The target is phosphoheptose isomerase from Cellvibrionales.

Target sequence: MKKIVLSHFNQSVQAKEISAPILAPQIVSAGQKVVEQLLKGYKVLSCGNGLAGYMANIITEALLLQYELERPGLPAICLNESGILTSICHRDGKSQLFSKQISALGQSGDLLIIFSSGTNPSNLVQAIQAAHDKSMEIIALTGKGDTDLSALLNNEDIELRIEHNDVHQISELQMLSVFCLCELIDKQLFGGES

Starting nanobody, numbered sequentially along the chain: QVQLVESGGGLVQAGGSLRLSCAVSGRTSSIWMFGWFRQAPGKEREFVAGINAKSGYTYVADSAKGRFTISRDNAKNSVYLQMDSLKPEDTALYYCAAQDLRRFPISVSPENYNYWGQGTQVTVSS

Co-folded model of the target and the binder:
Amino acid sequence: MKKIVLSHFNQSVQAKEISAPILAPQIVSAGQKVVEQLLKGYKVLSCGNGLAGYMANIITEALLLQYELERPGLPAICLNESGILTSICHRDGKSQLFSKQISALGQSGDLLIIFSSGTNPSNLVQAIQAAHDKSMEIIALTGKGDTDLSALLNNEDIELRIEHNDVHQISELQMLSVFCLCELIDKQLFGGES
Amino acid sequence: QVQLVESGGGLVQAGGSLRLSCAVSGRTSSIWMFGWFRQAPGKEREFVAGINAKSGYTYVADSAKGRFTISRDNAKNSVYLQMDSLKPEDTALYYCAAQDLRRFPISVSPENYNYWGQGTQVTVSS
């Protein structure tokens, strides 16, 4: 039993060591992009399926309220409200879970942050398409299997690609990436020490 | 209670340089951002560059990126705008501004700035 737990810790350490030099410059770029769009007066929309939906909620809560330092809220909306999702699923189908909301809420210059666990989900494909139709920009946190999502991103979009197949390792690195982003955004907008 | 006084404007030929200064006086401990804005005749006031009062993070508008640099000297209580490679379309009245309110969304829009100088004229001849 202890060997199973230690194996998870070891896998996590190795995934972080391999990913850090690849992800770090992309995380910095993504943080700068969020700051730029917020300074221009735009907002963040976020979404993801399952575990990835919790990542969308985490970054939305950190922006809307605070990450660590007390500061005014930043405009962010998570598209994973359960009543809305069940209504869209019933009325329009599961492929439109996020795209329907993006079409209604998204404005030119807004930022879409998507989280995918490597499963190439059709509702995130449609979310990217809807965001581009609204002239939004995209930050995509993806796994190795998200090839269709990756192919849809254009030059203005940023991909935080995790080269891993295990959903749980992908999710750990996505959460770490969110914490890094939140700190970088707050430092740029409000200063280092208060 | 913050006062801002711009200086350093004038006439300069295209391709030339100018350095604008903004003397800051009064109580600045609550200031988040200092900014430079400009207004050409018949146009709206537009953001040029901003600097965070605590972190020193700077943001420069696309029209001035690579040509203009904002900086701050806390010891002299001054904010500077270094303008290089000046073009005739840079001709405008340039304003120093400061934001002491924590409002969201944070933006470069003039309505988010509480304090304004009287402006200094920059004229770029061809």

All structures and binding effects here are computer predictions, not measurements.

In round 1, what does Y to F at the binder's position 57 do?

Prediction: Binding is about the same. In CDR2, Y57 lies against target V35 and Q188 and hydrogen-bonds to Q188. Phenylalanine loses that bond but keeps both packing contacts, suggesting the hydroxyl is dispensable. The starting design remains the template.

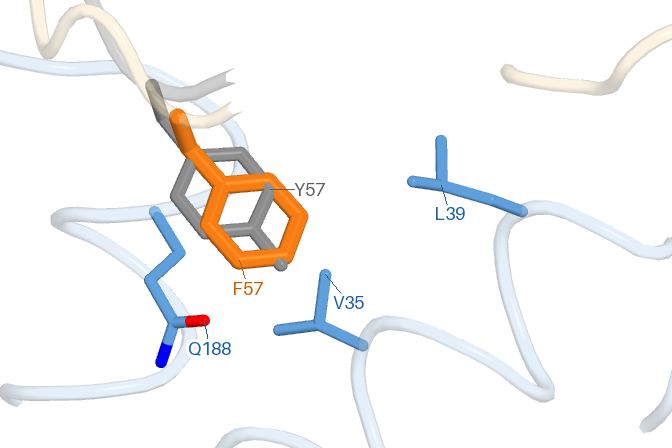
Y to F at position 57 near target V35, L39 and Q188, with the old side chain gray, the new orange and the target blue. Here and below, any dashes link polar atoms that lie close in one sampled model; only those that persist from model to model count as bonds in the text.

What about I to L at position 106, in CDR3?

Prediction: The variant binds more weakly. I106 rests on target F190, whereas the leucine variant has no reliable pose. Both residues are hydrophobic, so their branching may matter.

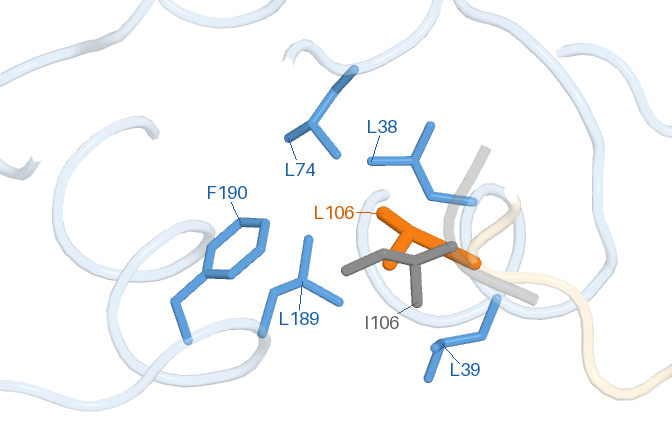
I to L at position 106, near target L74, L189 and F190.

How does Y to N at position 57 fare?

Prediction: Binding is weaker, and the model cannot place the binder confidently. Asparagine can hydrogen-bond, but probably cannot cover target V35 and Q188 as a ring does.

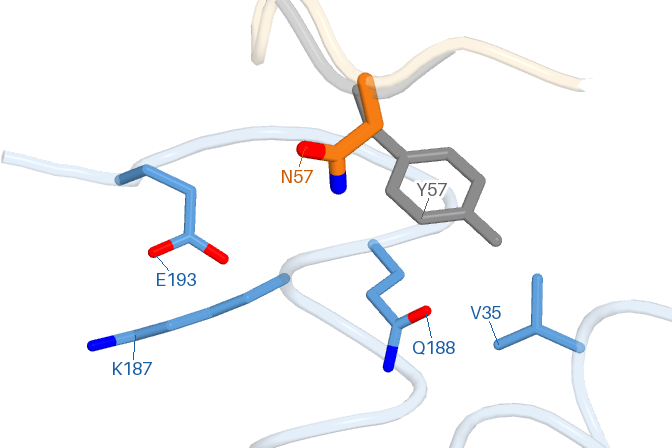
Y to N at position 57, near target V35 and Q188.

What happens with W to L at position 32, in CDR1?

Prediction: Binding weakens, with no dependable pose. The binder's W32 has no steady target contact in the template, so the contacts do not explain this.

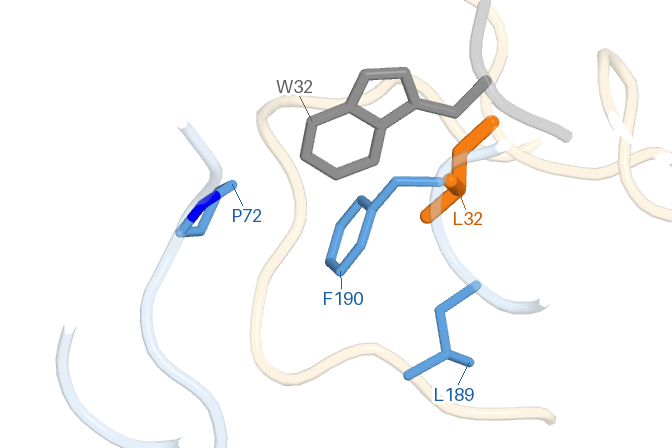
W to L at position 32, near target P72, L189 and F190.

Round 5 pairs Y to R at position 57 with Y to I at position 59. What follows?

Prediction: The pair binds more weakly, and its placement is uncertain. Two CDR2 rings disappear, one from target V35 and Q188, the other from target L39. This round cannot apportion the loss.

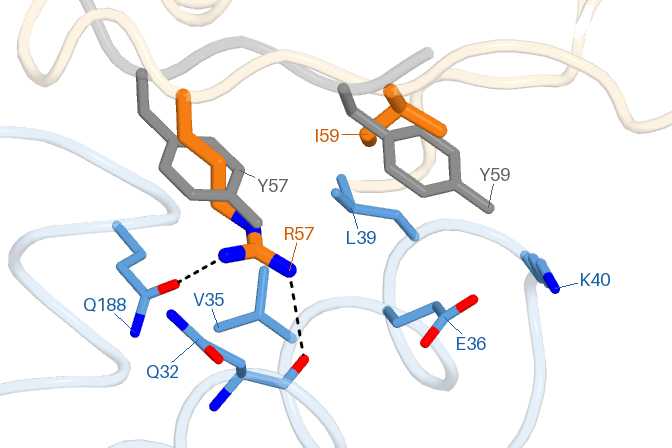
Y to R at position 57 and Y to I at position 59, near target V35, L39 and Q188.

And K to I at position 54, in CDR2?

Prediction: Binding is weaker, and no convincing pose emerges. K54 only grazes target F190, G191 and S194. A flexible, charged side chain may suit this edge of the site better than a branched hydrophobe.

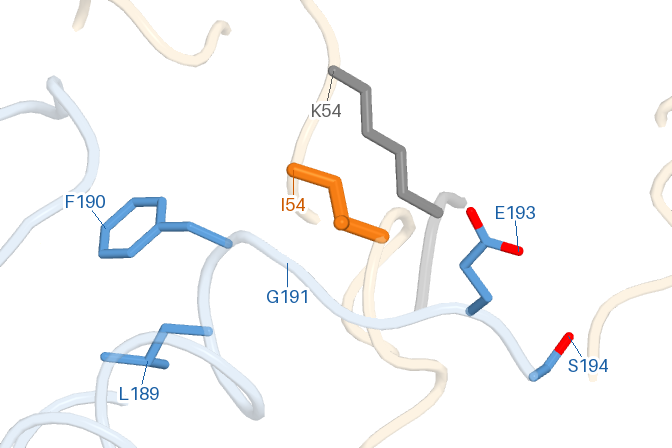
K to I at position 54, near target F190, G191 and S194.

What does Y to T at position 57 bring?

Prediction: It brings weaker binding and an unsettled pose. Threonine has a hydroxyl, but is probably too short to reproduce tyrosine's contacts with target V35 and Q188.

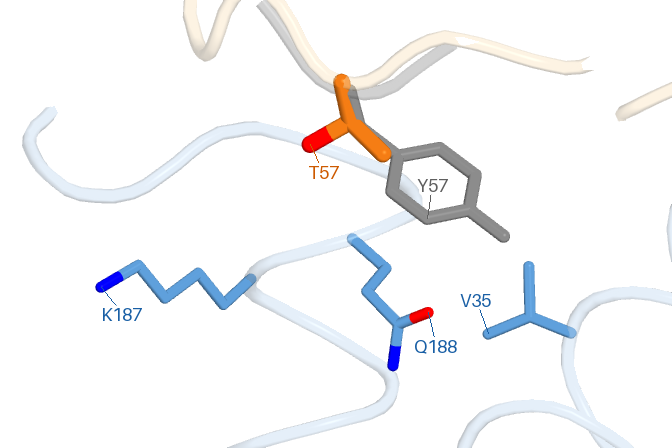
Y to T at position 57, laid onto the template's pose near target V35 and Q188.

Round 8 changes D to I at position 100, in CDR3. What is the effect?

Prediction: The variant binds far more tightly and becomes the template. Neither residue touches the target steadily, but other contacts shift. Binder W32 gains a hydrogen bond to the backbone of target L189, binder M33 meets target L39, and binder S55 settles against target Q188, while binder I106 leaves target F190. Replacing a charge with a hydrophobe may reorganize the binder's loops.

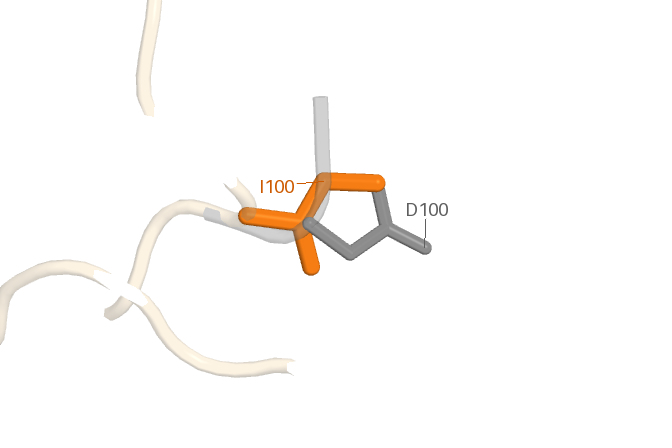
D to I at position 100, with no target residue close enough to draw.

On this template, what does Y to R at position 57 do alone?

Prediction: Binding is much weaker, with no trustworthy pose. Y57 here spans target V35, L39 and Q188, a largely nonpolar patch that probably suits a ring better than a charge.

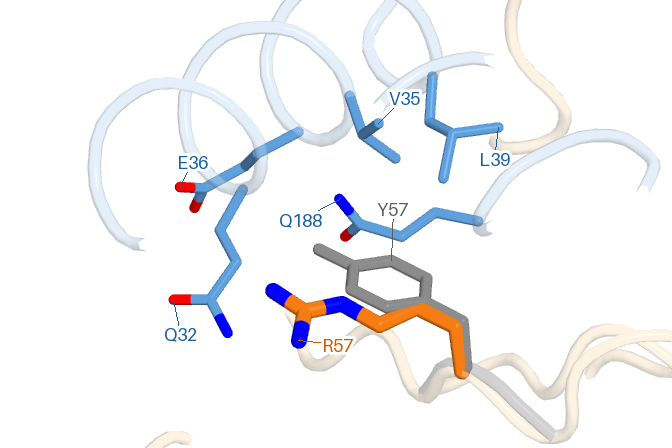
Y to R at position 57, laid onto the template's pose near target V35, L39 and Q188.

What about S to V at position 55, in CDR2?

Prediction: Binding weakens sharply. S55 nestles against target Q188 and hydrogen-bonds to the backbones of Q188 and G191. Valine makes neither bond and simply rests on G191. Binder Y57 loses target V35, and binder Y59 trades target E36 and K40 for V35 and a bond to the Q188 backbone. A small polar residue appears to keep this loop aligned.

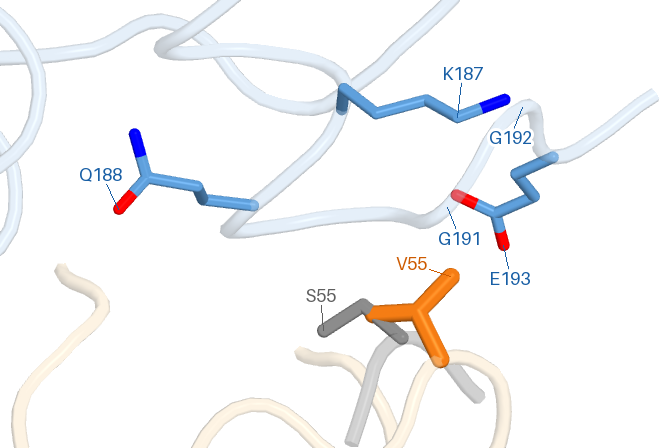
S to V at position 55, near target Q188 and G191.

Round 11 tries Y to F at position 57 on the current template. What happens?

Prediction: Binding is stronger, and the mutation is kept. Tyrosine touches target V35, L39 and Q188, phenylalanine only Q188, so the contacts do not account for the gain. The same mutation was neutral in round 1, so its effect seems to depend on the surrounding design.

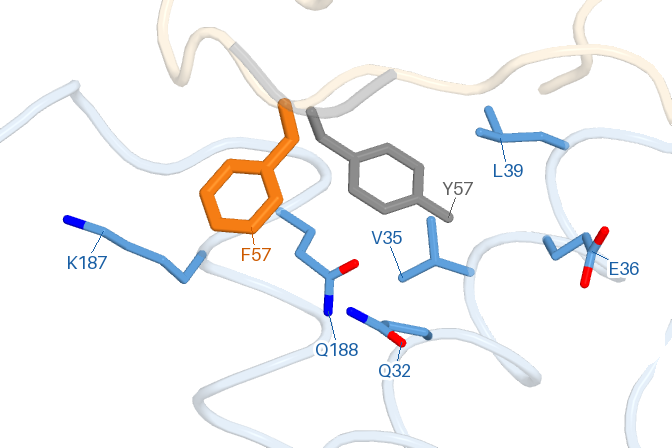
Y to F at position 57, near target V35, L39 and Q188.

What comes of N to I at position 52 together with K to R at position 54?

Prediction: The pair binds more tightly, and both CDR2 mutations enter the template. I52 lies against target L189, replacing asparagine's hydrogen bond to that residue's backbone. R54 keeps lysine's contacts with target G191 and G192 and adds a hydrogen bond to the F190 backbone. Binder F57 gains target L39, while salt bridges from binder D62 and K65 to target K40 and E36, respectively, vanish. Neither mutation can be credited alone.

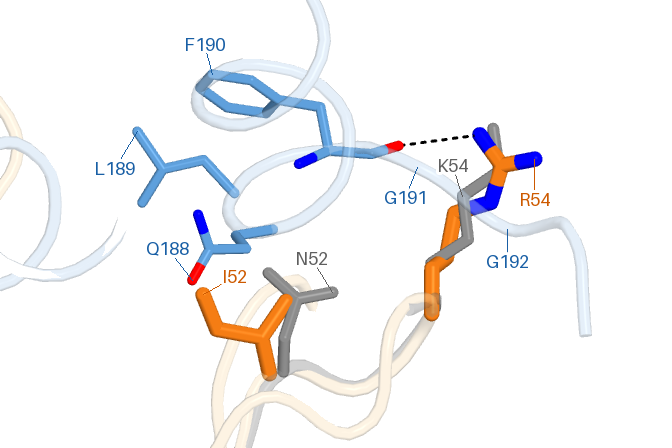
N to I at position 52 and K to R at position 54, near target L189, F190, G191 and G192.

How does F to P at position 57 fare?

Prediction: Binding is far weaker, and the pose becomes uncertain. F57 now covers target Q32, V35, L39 and Q188. Proline lacks that reach and may also distort the binder's backbone.

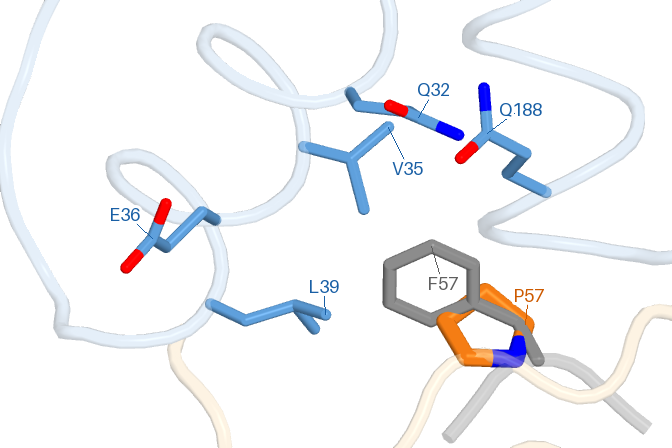
F to P at position 57, near target Q32, V35, L39 and Q188.

What does I to L at position 106 do in this setting?

Prediction: The variant binds more weakly, as in round 2. Isoleucine contacts target L74 and L189, whereas leucine meets P72 and F190, and binder P105 loses target P75. Isoleucine's shape probably seats CDR3 better.

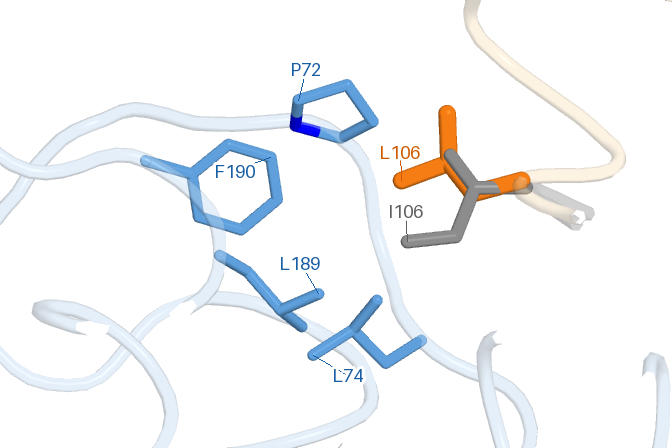
I to L at position 106, near target P72, L74, L189 and F190.

And I to T at position 52?

Prediction: Binding is much weaker. Isoleucine sits against target L189, but threonine only brushes Q188 and L189. Binder R54 loses its bond to target F190 and its contact with G191, and binder P105 leaves target P75. The larger hydrophobe may brace its neighbors.

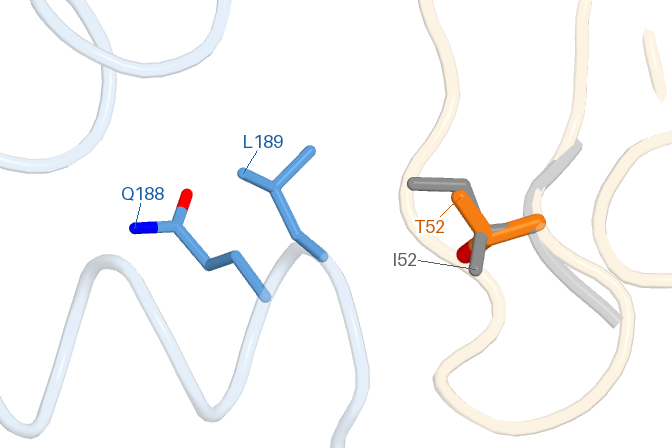
I to T at position 52, near target Q188 and L189.

What follows from W to M at position 32 with V to F at position 108?

Prediction: Together they bind far more weakly. W32 contacts target L39 and F190 and hydrogen-bonds to the L189 backbone, while methionine merely skims L189 and F190. In CDR3, F108 keeps valine's packing and backbone hydrogen bond with target L39. Binder Y59, P105 and I106 lose target L39, P75 and L74, respectively, though Y59 gains a bond to K40 and I106 reaches F190. Losing tryptophan is a plausible cause, but neither mutation is isolated.

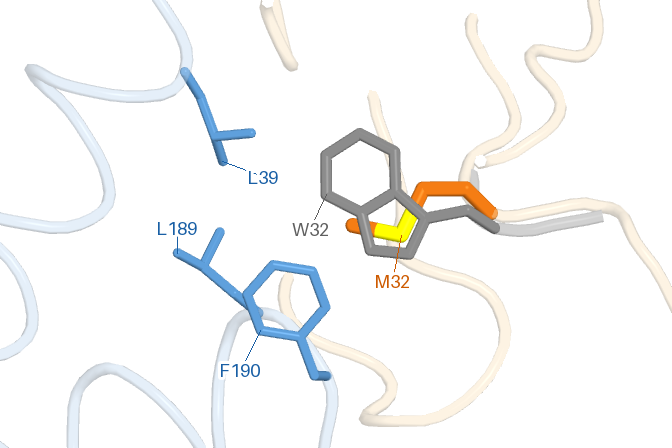
W to M at position 32, near target L39, L189 and F190.

The best design comes from round 12 and is predicted to bind far more tightly than the start, with a confidently modelled interface. It carries N to I at position 52, K to R at position 54, Y to F at position 57 and D to I at position 100.

Final sequence: QVQLVESGGGLVQAGGSLRLSCAVSGRTSSIWMFGWFRQAPGKEREFVAGIIARSGFTYVADSAKGRFTISRDNAKNSVYLQMDSLKPEDTALYYCAAQILRRFPISVSPENYNYWGQGTQVTVSS

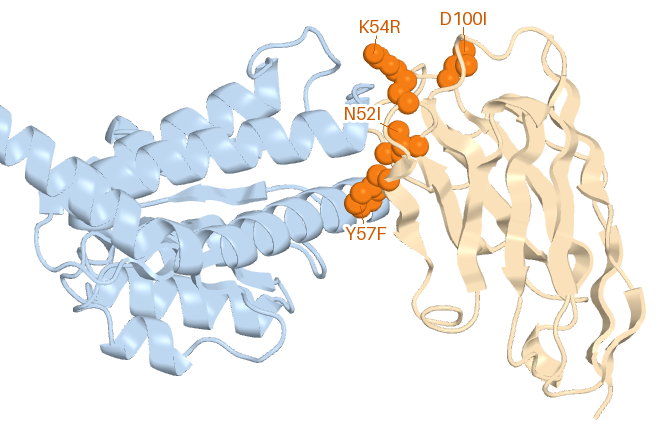
The final complex, with the target pale blue, the binder pale orange and the changed side chains as orange spheres.

So what does this target want? The predictions favor hydrophobic cover for its helical residues V35, L39, L189 and F190, plus hydrogen bonds to its backbone from Q188 to G191.

On the binder, that means an aromatic ring at 57, preferably phenylalanine, tryptophan at 32, isoleucine at 52, a small polar serine at 55 and a long basic residue at 54. M33, Y59 and V108 surround target L39, while L101, F104, P105 and I106 cover the target's loop residues P72, L74 and P75. Isoleucine is favored over aspartate at binder position 100, despite making no steady contact.

The predictions argue against nonaromatic residues at binder positions 32 and 57, threonine at 52, branched hydrophobes at 54 and 55, and even the conservative change to leucine at 106.